The surface covered on the target, a DUF3168 domain-containing protein from Microbacterium, spans two helical stretches and their neighbouring loops, mixing hydrophobic patches with acidic side chains. The binder is a nanobody, numbered sequentially along its chain. All structures are computed, and each effect comes from comparing predicted interfaces, not from measurement.

Target sequence: MSSSVRAQVAAMLAPFVSDEWTVKPHTVKQVDTLARPTLFIEHTGIDPLEVSPFGHVQSTVVVTVLSHLTDYSKAEDALDVPVLELITDLDTDDRLEFRNARKTSVHDTYLGWAIELTVITAKETGDA

Starting nanobody: QVQLQESGGGLVQPGGSLRLSCAASGFTFSNKPMRWYRQAPGEEREFVAFIGRLGLSTNYADSVKGRFTISRDNGKNTLYLQMNSLKPEDTAVYFCVAVDLRGDYSWGQGTQVTVSS

Predicted starting complex, target first:
């Protein structure tokens, strides 16, 4: 059985993310107090793959990176460079395609970036 | 095969400084974020510092923030840790760490740092 797309993306991110950052491979629904920079991973789309290989789909995933700092100037200083570096790191993985990144905020409290990725993943084959 | 060789450890008085180096080979150093970990006697290995592959982002354990600085020289395939204002609790074996795309850790042999008056 294959892991979820969110879990697969979390594993792909792990080499590039500080061990002190929190990774939550779950949809951002409610954000309580953050103690550390935090990444959320949402699987937002599945599309047919126009070109080989067979048995694969194109998934859209949004990685939302939030600073735990509530002062916006400090949050920008803490995140803008690491996020840009992360985006360039992701381009080294052929399974991932960077689409865009947009500045975002959650509950008017936490500033961050929503990074949209396209991921090619295998369809689950079950009993094979 | 990933090879990591730490150096620069030694005995130092409290308040002193040391600079650790880690020579890397067997992989494309400039394509990997790098980390320092440490292990005190009888303790588990603990995170010390992280640096992104371009050296643009860094992160530190709270216990070392403001005293330690991680850096890298991609031209020399070398990772550094500048340790200032050393305390007895910094006594440990320090390890250079690389993490592959599957999340597997590769460790150096370590270098001993001893802070004692």
């Amino acid at each position: 059985m294959s892991s979820s797309v969110r879990a697969q993306v979390a594993a792909m991110l792990a080499p590039f993310v500080s061990d002190e950052w929190t990774v939550k491979p779950h949809t951002v629904k409610q954000v309580d107090t953050l103690a550390r920079p935090t990444l959320f991973i949402e699987h937002t789309g599945i599309d047919p793959l126009e070109v080989s290989p067979f048995g694969h789909v194109q998934s859209t995933v949004v990685v939302t990176v939030l600073s735990h700092l509530t002062d916006y100037s400090k949050a920008e200083d803490a995140l803008d460079v690491p996020v840009l570096e992360l985006i360039t790191d992701l381009d080294t993985d052929d399974r991932l395609e960077f689409r865009n990144a947009r500045k975002t905020s959650v509950h008017d409290t936490y500033l961050g970036w929503a990074i949209e990725l396209t991921v090619i993943t295998a369809k689950e084959t079950g009993d094979a | 095969q990933v090879q990591l060789q730490e150096s620069g450890g030694g005995l130092v008085q409290p308040g002193g400084s040391l600079r650790l180096s880690c020579a890397a080979s067997g992989f494309t150093f400039s394509n990997k974020p790098m980390r320092w970990y440490r292990q005190a006697p009888g303790e588990e290995r603990e995170f010390v510092a992280f640096i992104g592959r371009l050296g643009l982002s860094t992160n530190y354990a709270d216990s070392v923030k403001g005293r330690f600085t991680i850096s890298r020289d991609n031209g020399k395939n070398t990772l550094y840790l500048q340790m200032n204002s050393l305390k007895p609790e910094d006594t440990a074996v320090y390890f250079c760490v690389a993490v592959d795309l599957r999340g597997d850790y590769s460790w150096g042999q370590g270098t001993q740092v001893t802070v004692s008056s």

At the start, the binder's Arg35, Tyr37 and Tyr105 surround the target's Asp19, while CDR2 lies along the helix carrying the target's Glu85. Each mutant is compared with the parent, the best design up to that point.

What P33I/L54D does to predicted binding is weaken it. In the parent, CDR1's Pro33 packs against the target's Pro15 and Phe16, and CDR2's Leu54 rests on and backbone-bonds to Glu85. The mutant has no reliable pose. An aspartate near Glu85 may be repelled, but either substitution could be responsible.

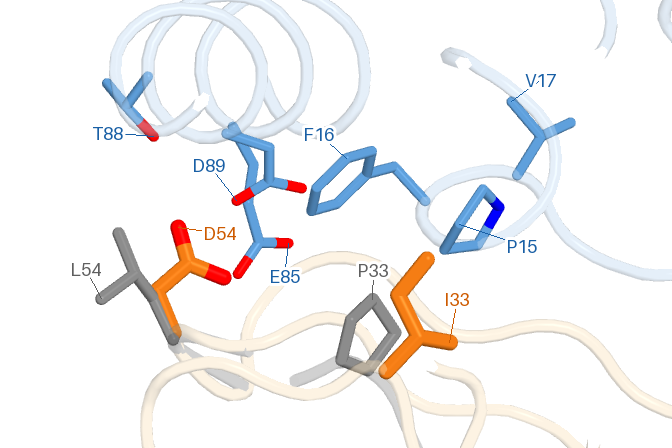
P33I/L54D overlaid on the parent's pose near Pro15, Phe16 and Glu85, with old side chains gray, new ones orange and target residues blue. Only one of the repeated predictions is pictured each time, with dashes for its possible hydrogen bonds; only those that persist from model to model count as bonds in the text.

Upon S57Y/L101K, the complex is predicted to form more readily. In CDR2, Tyr57 gives up serine's side-chain hydrogen bond to the target's Glu85 but keeps the backbone bond and the Pro82 contact, and both packs against and hydrogen-bonds to Trp21. In CDR3, Lys101 trades leucine's Phe16 contact for a backbone bond to Arg95. The aromatic ring plausibly helps, though the effects are not separated. Both substitutions are kept.

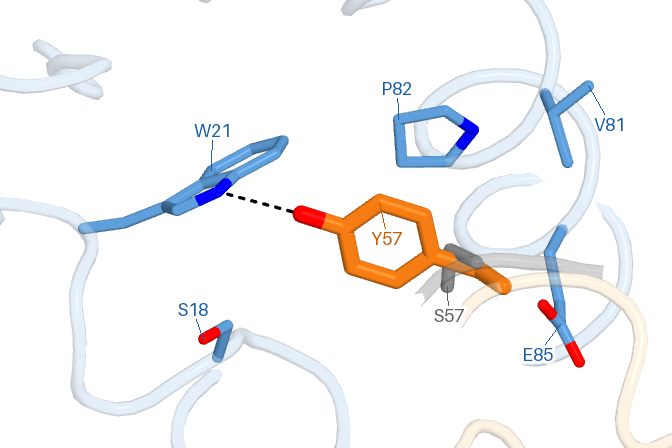
S57Y beside the target's Trp21, Pro82 and Glu85.

With Y105R, the modelled binder performs like the parent. This CDR3 position swaps a hydrogen bond to the target's Asp19 for a salt bridge, apparently an even exchange. Tyr105 stays.

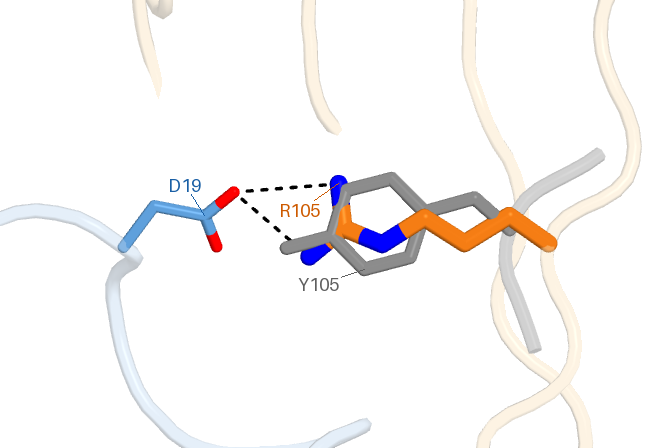
Y105R beside the target's Asp19.

The binder bearing G103S is expected to stick about as well as the parent. Glycine at this CDR3 position grazes the target's Ala11, and serine only brushes Ala11 and Ala14. Elsewhere, Arg53 loses its bond to the target's Thr88 backbone and Tyr57 its backbone bond to Glu85, at no evident net cost. The parent is retained.

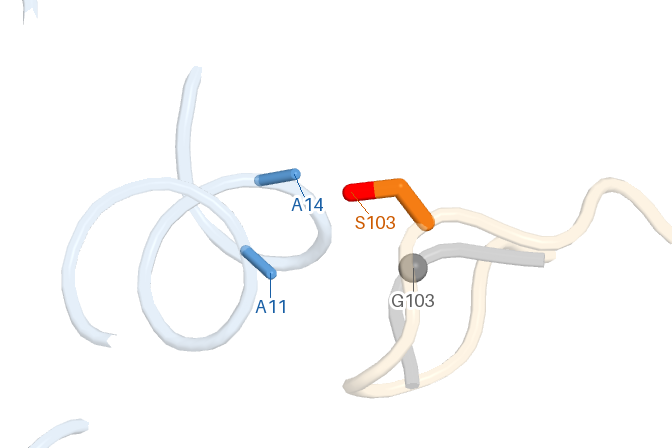
G103S near the target's Ala11 and Ala14.

For L56W/Y57N, the prediction is a looser binder than the parent. The CDR2 pair originally covers the target's Glu85 through Leu56, and Trp21 and Pro82 through Tyr57. No dependable pose emerges for the mutant. Asparagine may be too short to replace the ring, but this pairing alone cannot assign the blame.

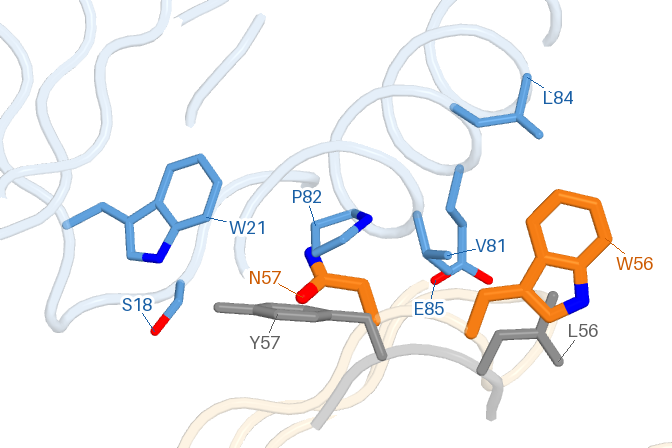
L56W/Y57N near the target's Trp21, Pro82, Leu84 and Glu85.

Introduce L56W and the result is an improvement in predicted binding. Where leucine packs only on the target's Glu85, tryptophan spreads across Leu84, Glu85 and Thr88 and adds a backbone bond to Glu85. Its broad ring probably buries more of the helix face. Trp56 is kept, and its success points to Y57N as the liability in the previous mutant.

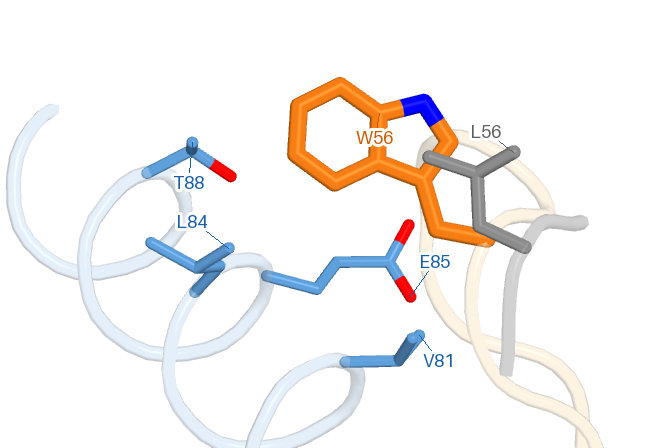
L56W beside the target's Leu84, Glu85 and Thr88.

What P33F/R53M does to computed binding is weaken it greatly. It replaces the proline lying on the target's Pro15 and Phe16, along with a CDR2 arginine that hydrogen-bonds to Thr88, salt-bridges to Asp89 and packs on Thr92. The mutant cannot be placed with confidence. Crowding at position 33 and lost polar contacts are both possible causes.

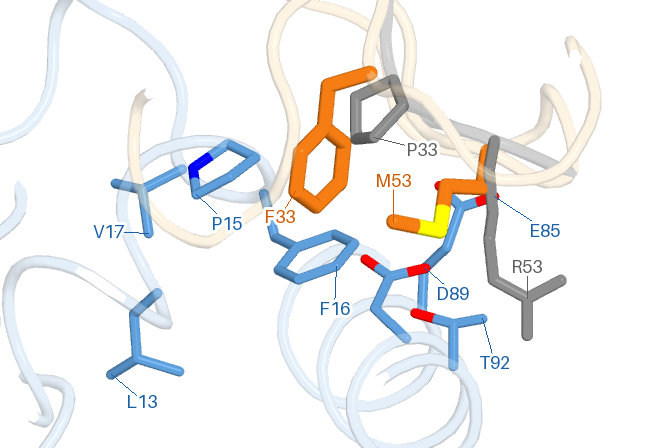
P33F/R53M overlaid on the parent's pose near the target's Pro15, Phe16, Asp89 and Thr92.

Upon K101I, the modelled complex forms less readily. In this parent, Lys101 only skims the target's Ala11, Met12, Pro15 and Arg95, whereas isoleucine makes a backbone bond to Arg95. The contacts do not explain the decline, and lysine stays.

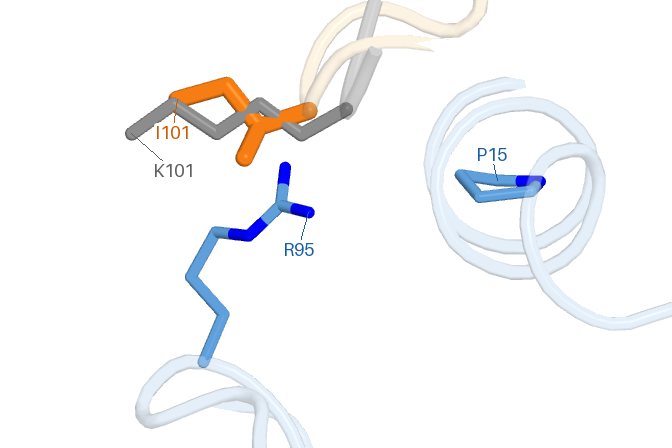
K101I near the target's Pro15 and Arg95.

With R35L, the binder is predicted to fall far short of the parent. CDR1's Arg35 hydrogen-bonds to the target backbone at Ala14, Pro15 and Val17 and forms a salt bridge with Asp19. A leucine side chain can do neither, and the mutant lacks a credible pose. This lone substitution suggests that the arginine anchors the interface.

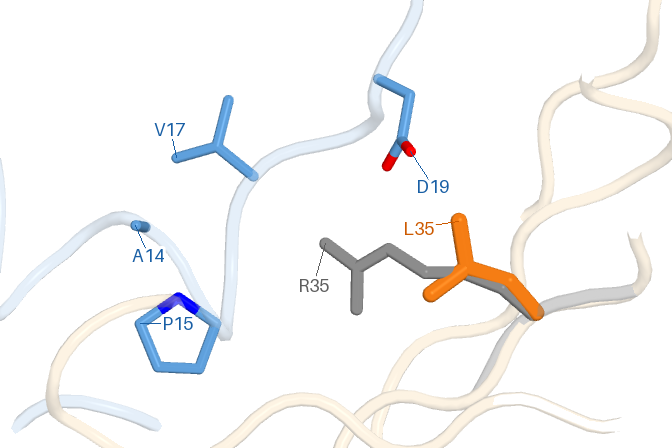
R35L overlaid on the parent's pose near the target's Ala14, Pro15, Val17 and Asp19.

The binder bearing L54R is expected to stick less well than the parent. Like leucine, arginine backbone-bonds to the target's Glu85 and packs on Thr88, but it gains no salt bridge. Neighbouring Arg53 loses a hydrogen bond to Thr88, while Lys101 regains its backbone bond to Arg95. Disturbance of the neighbour may account for the decline, and Leu54 stays.

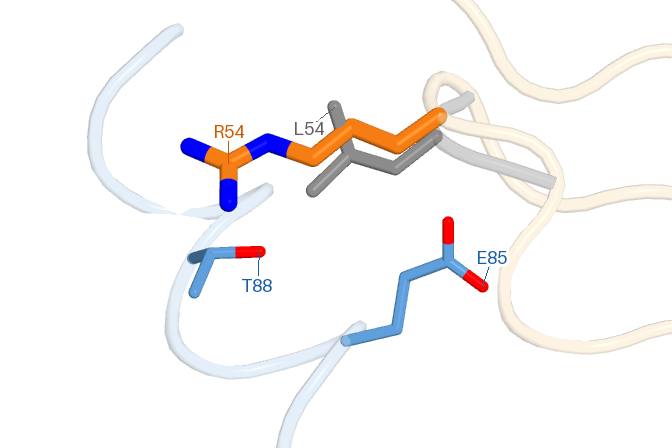
L54R beside the target's Glu85 and Thr88.

For W56R/Y57S, the prediction is a much looser binder. Both CDR2 rings are removed, one from the target's Leu84, Glu85 and Thr88, the other from Trp21 and Pro82, and no trustworthy pose remains. A charged chain and a small hydroxyl probably cannot replace that packing, though their shares of the loss are unknown.

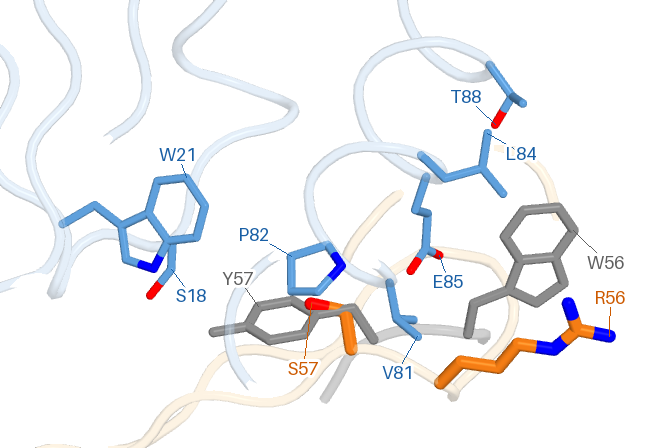
W56R/Y57S near the target's Trp21, Pro82, Leu84, Glu85 and Thr88.

Introduce G52S and predicted binding declines. Glycine at this CDR2 position hardly meets the target's Glu85, while serine packs against it and hydrogen-bonds to it. Arg53 and Leu54 also gain Glu85 contacts, but Gly55 loses its backbone bond there. The added side chain may unsettle the loop despite the new contacts, so glycine stays.

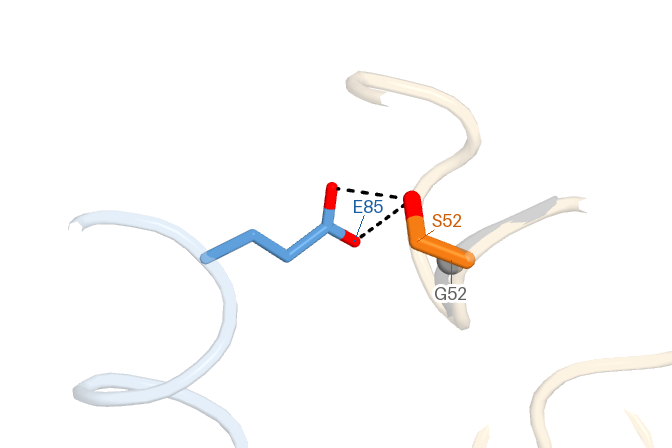
G52S beside the target's Glu85.

What R53L/Y105R does to predicted binding is strengthen it. Leu53 gives up arginine's Thr88 bonds and Asp89 salt bridge, but still packs on the target's Asp89 and Thr92 and makes backbone bonds to Glu85 and Asp89. Arg105 again salt-bridges to Asp19. Tyr57 adds packing on Glu85, and Lys101 backbone-bonds to Arg95. Since Y105R alone is neutral in an earlier parent, R53L is the likelier contributor, perhaps by letting CDR2 sit closer. Both are carried forward.

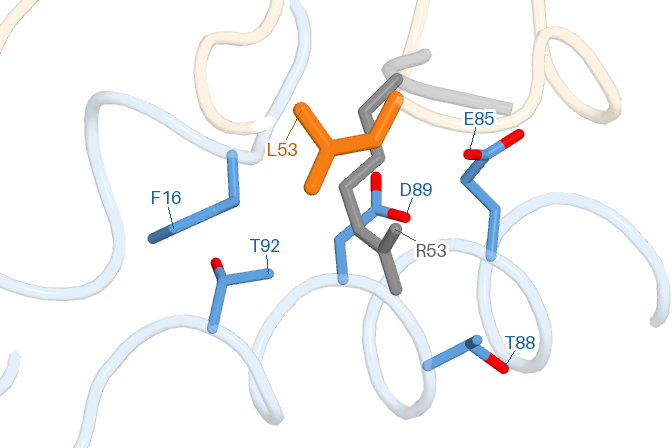
R53L among the target's Phe16, Glu85, Asp89 and Thr92.

Upon P33I/L54P, the complex is predicted to form far less readily. The substitutions alter the residue lying on the target's Pro15 and Phe16 and the one meeting Glu85 and Thr88, leaving no convincing pose. Proline has no backbone NH to donate to Glu85, and isoleucine may crowd position 33, but neither is tested alone.

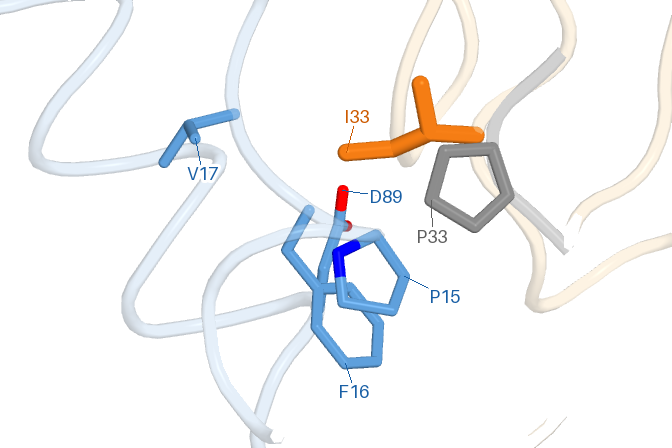
P33I overlaid on the parent's pose near the target's Pro15 and Phe16.

With F50I/G55M, the modelled binder performs much worse than the parent. In CDR2, Phe50 lies across the target's Phe16, Val17 and Ser18, while Gly55 lightly touches Glu85. The mutant's placement is uncertain. Losing the flat ring, constraining the loop by replacing glycine, or both could be at fault.

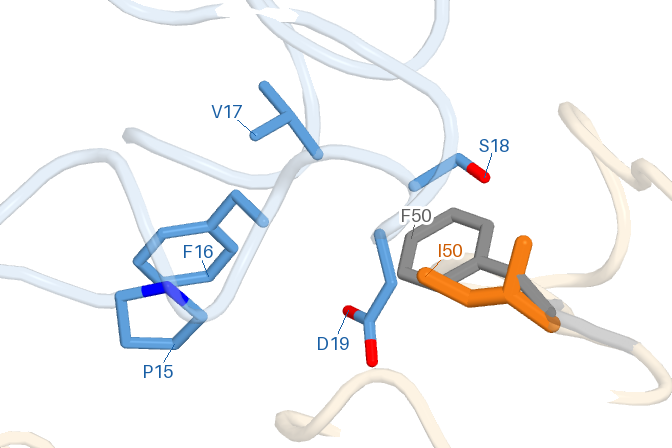
F50I overlaid on the parent's pose near the target's Phe16, Val17 and Ser18.

The binder bearing P33G/R102Y/G103N is expected to stick better than the parent. Gly33 exchanges proline's packing for a backbone-to-backbone hydrogen bond with the target's Pro15, plausibly using the NH that proline lacks. In CDR3, positions 102 and 103 have no steady contact in the parent; now Tyr102 grazes Ala11 and Arg95, and Asn103 packs on Ala11 and Ala14. Further packing appears between Tyr57 and the target's Val81, Val99 and its Ala14, and Lys101 and its Arg95. All three substitutions are kept, with the credit undivided.

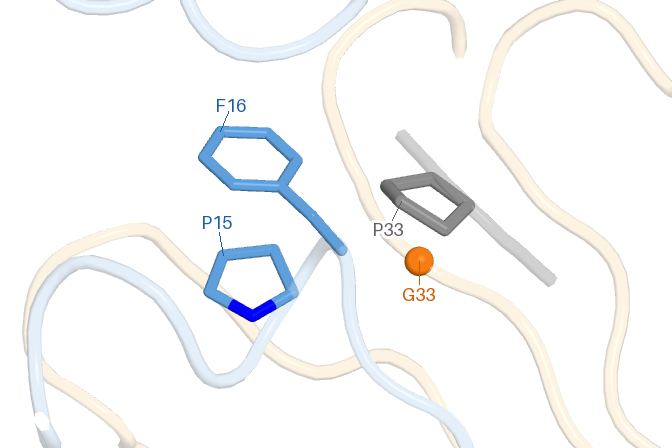
P33G beside the target's Pro15 and Phe16.

The best design overall carries P33G/R53L/L56W/S57Y/L101K/R102Y/G103N/Y105R. It has a confidently modelled interface and is predicted to bind far better than the starting nanobody.

Final nanobody: QVQLQESGGGLVQPGGSLRLSCAASGFTFSNKGMRWYRQAPGEEREFVAFIGLLGWYTNYADSVKGRFTISRDNGKNTLYLQMNSLKPEDTAVYFCVAVDKYNDRSWGQGTQVTVSS

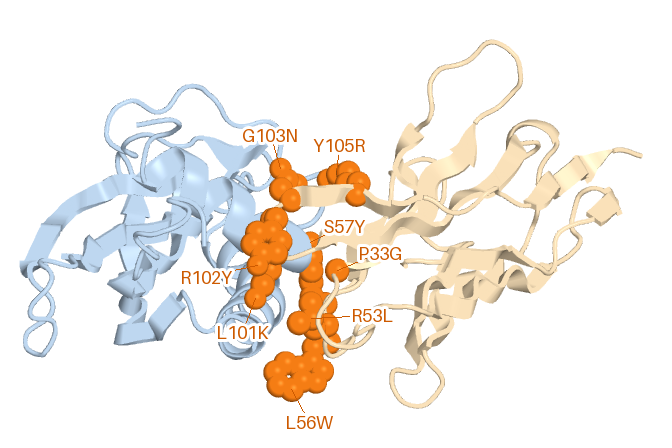
The whole final complex, with the target pale blue, the binder pale orange and side chains that differ from the start as orange spheres.

Against this target, the predictions favor a polar anchor at Asp19 and the backbone just before it, supplied by the binder's Arg35 and supported by Tyr37 and either arginine or tyrosine at 105. They also favor broad aromatic packing from CDR2: Trp56 on the target's Leu84, Glu85 and Thr88, and Tyr57 on its Trp21, Val81 and Pro82. Phe50 covers the target's Phe16 through Ser18 in all the leading designs.

The target's Glu85 appears best held by the CDR2 backbone, with leucines at binder positions 53 and 54 and glycines at 52 and 55. In CDR3, lysine is preferred to isoleucine at 101, and Asn103 provides packing on the target's Ala11 and Ala14. Glycine suits position 33 in the best combination, while every mutant with a bulky residue there fares poorly, although always alongside another substitution. The predictions argue against removing Arg35, shrinking the CDR2 rings, or assuming that an acidic surface rewards every added arginine or hydrogen bond.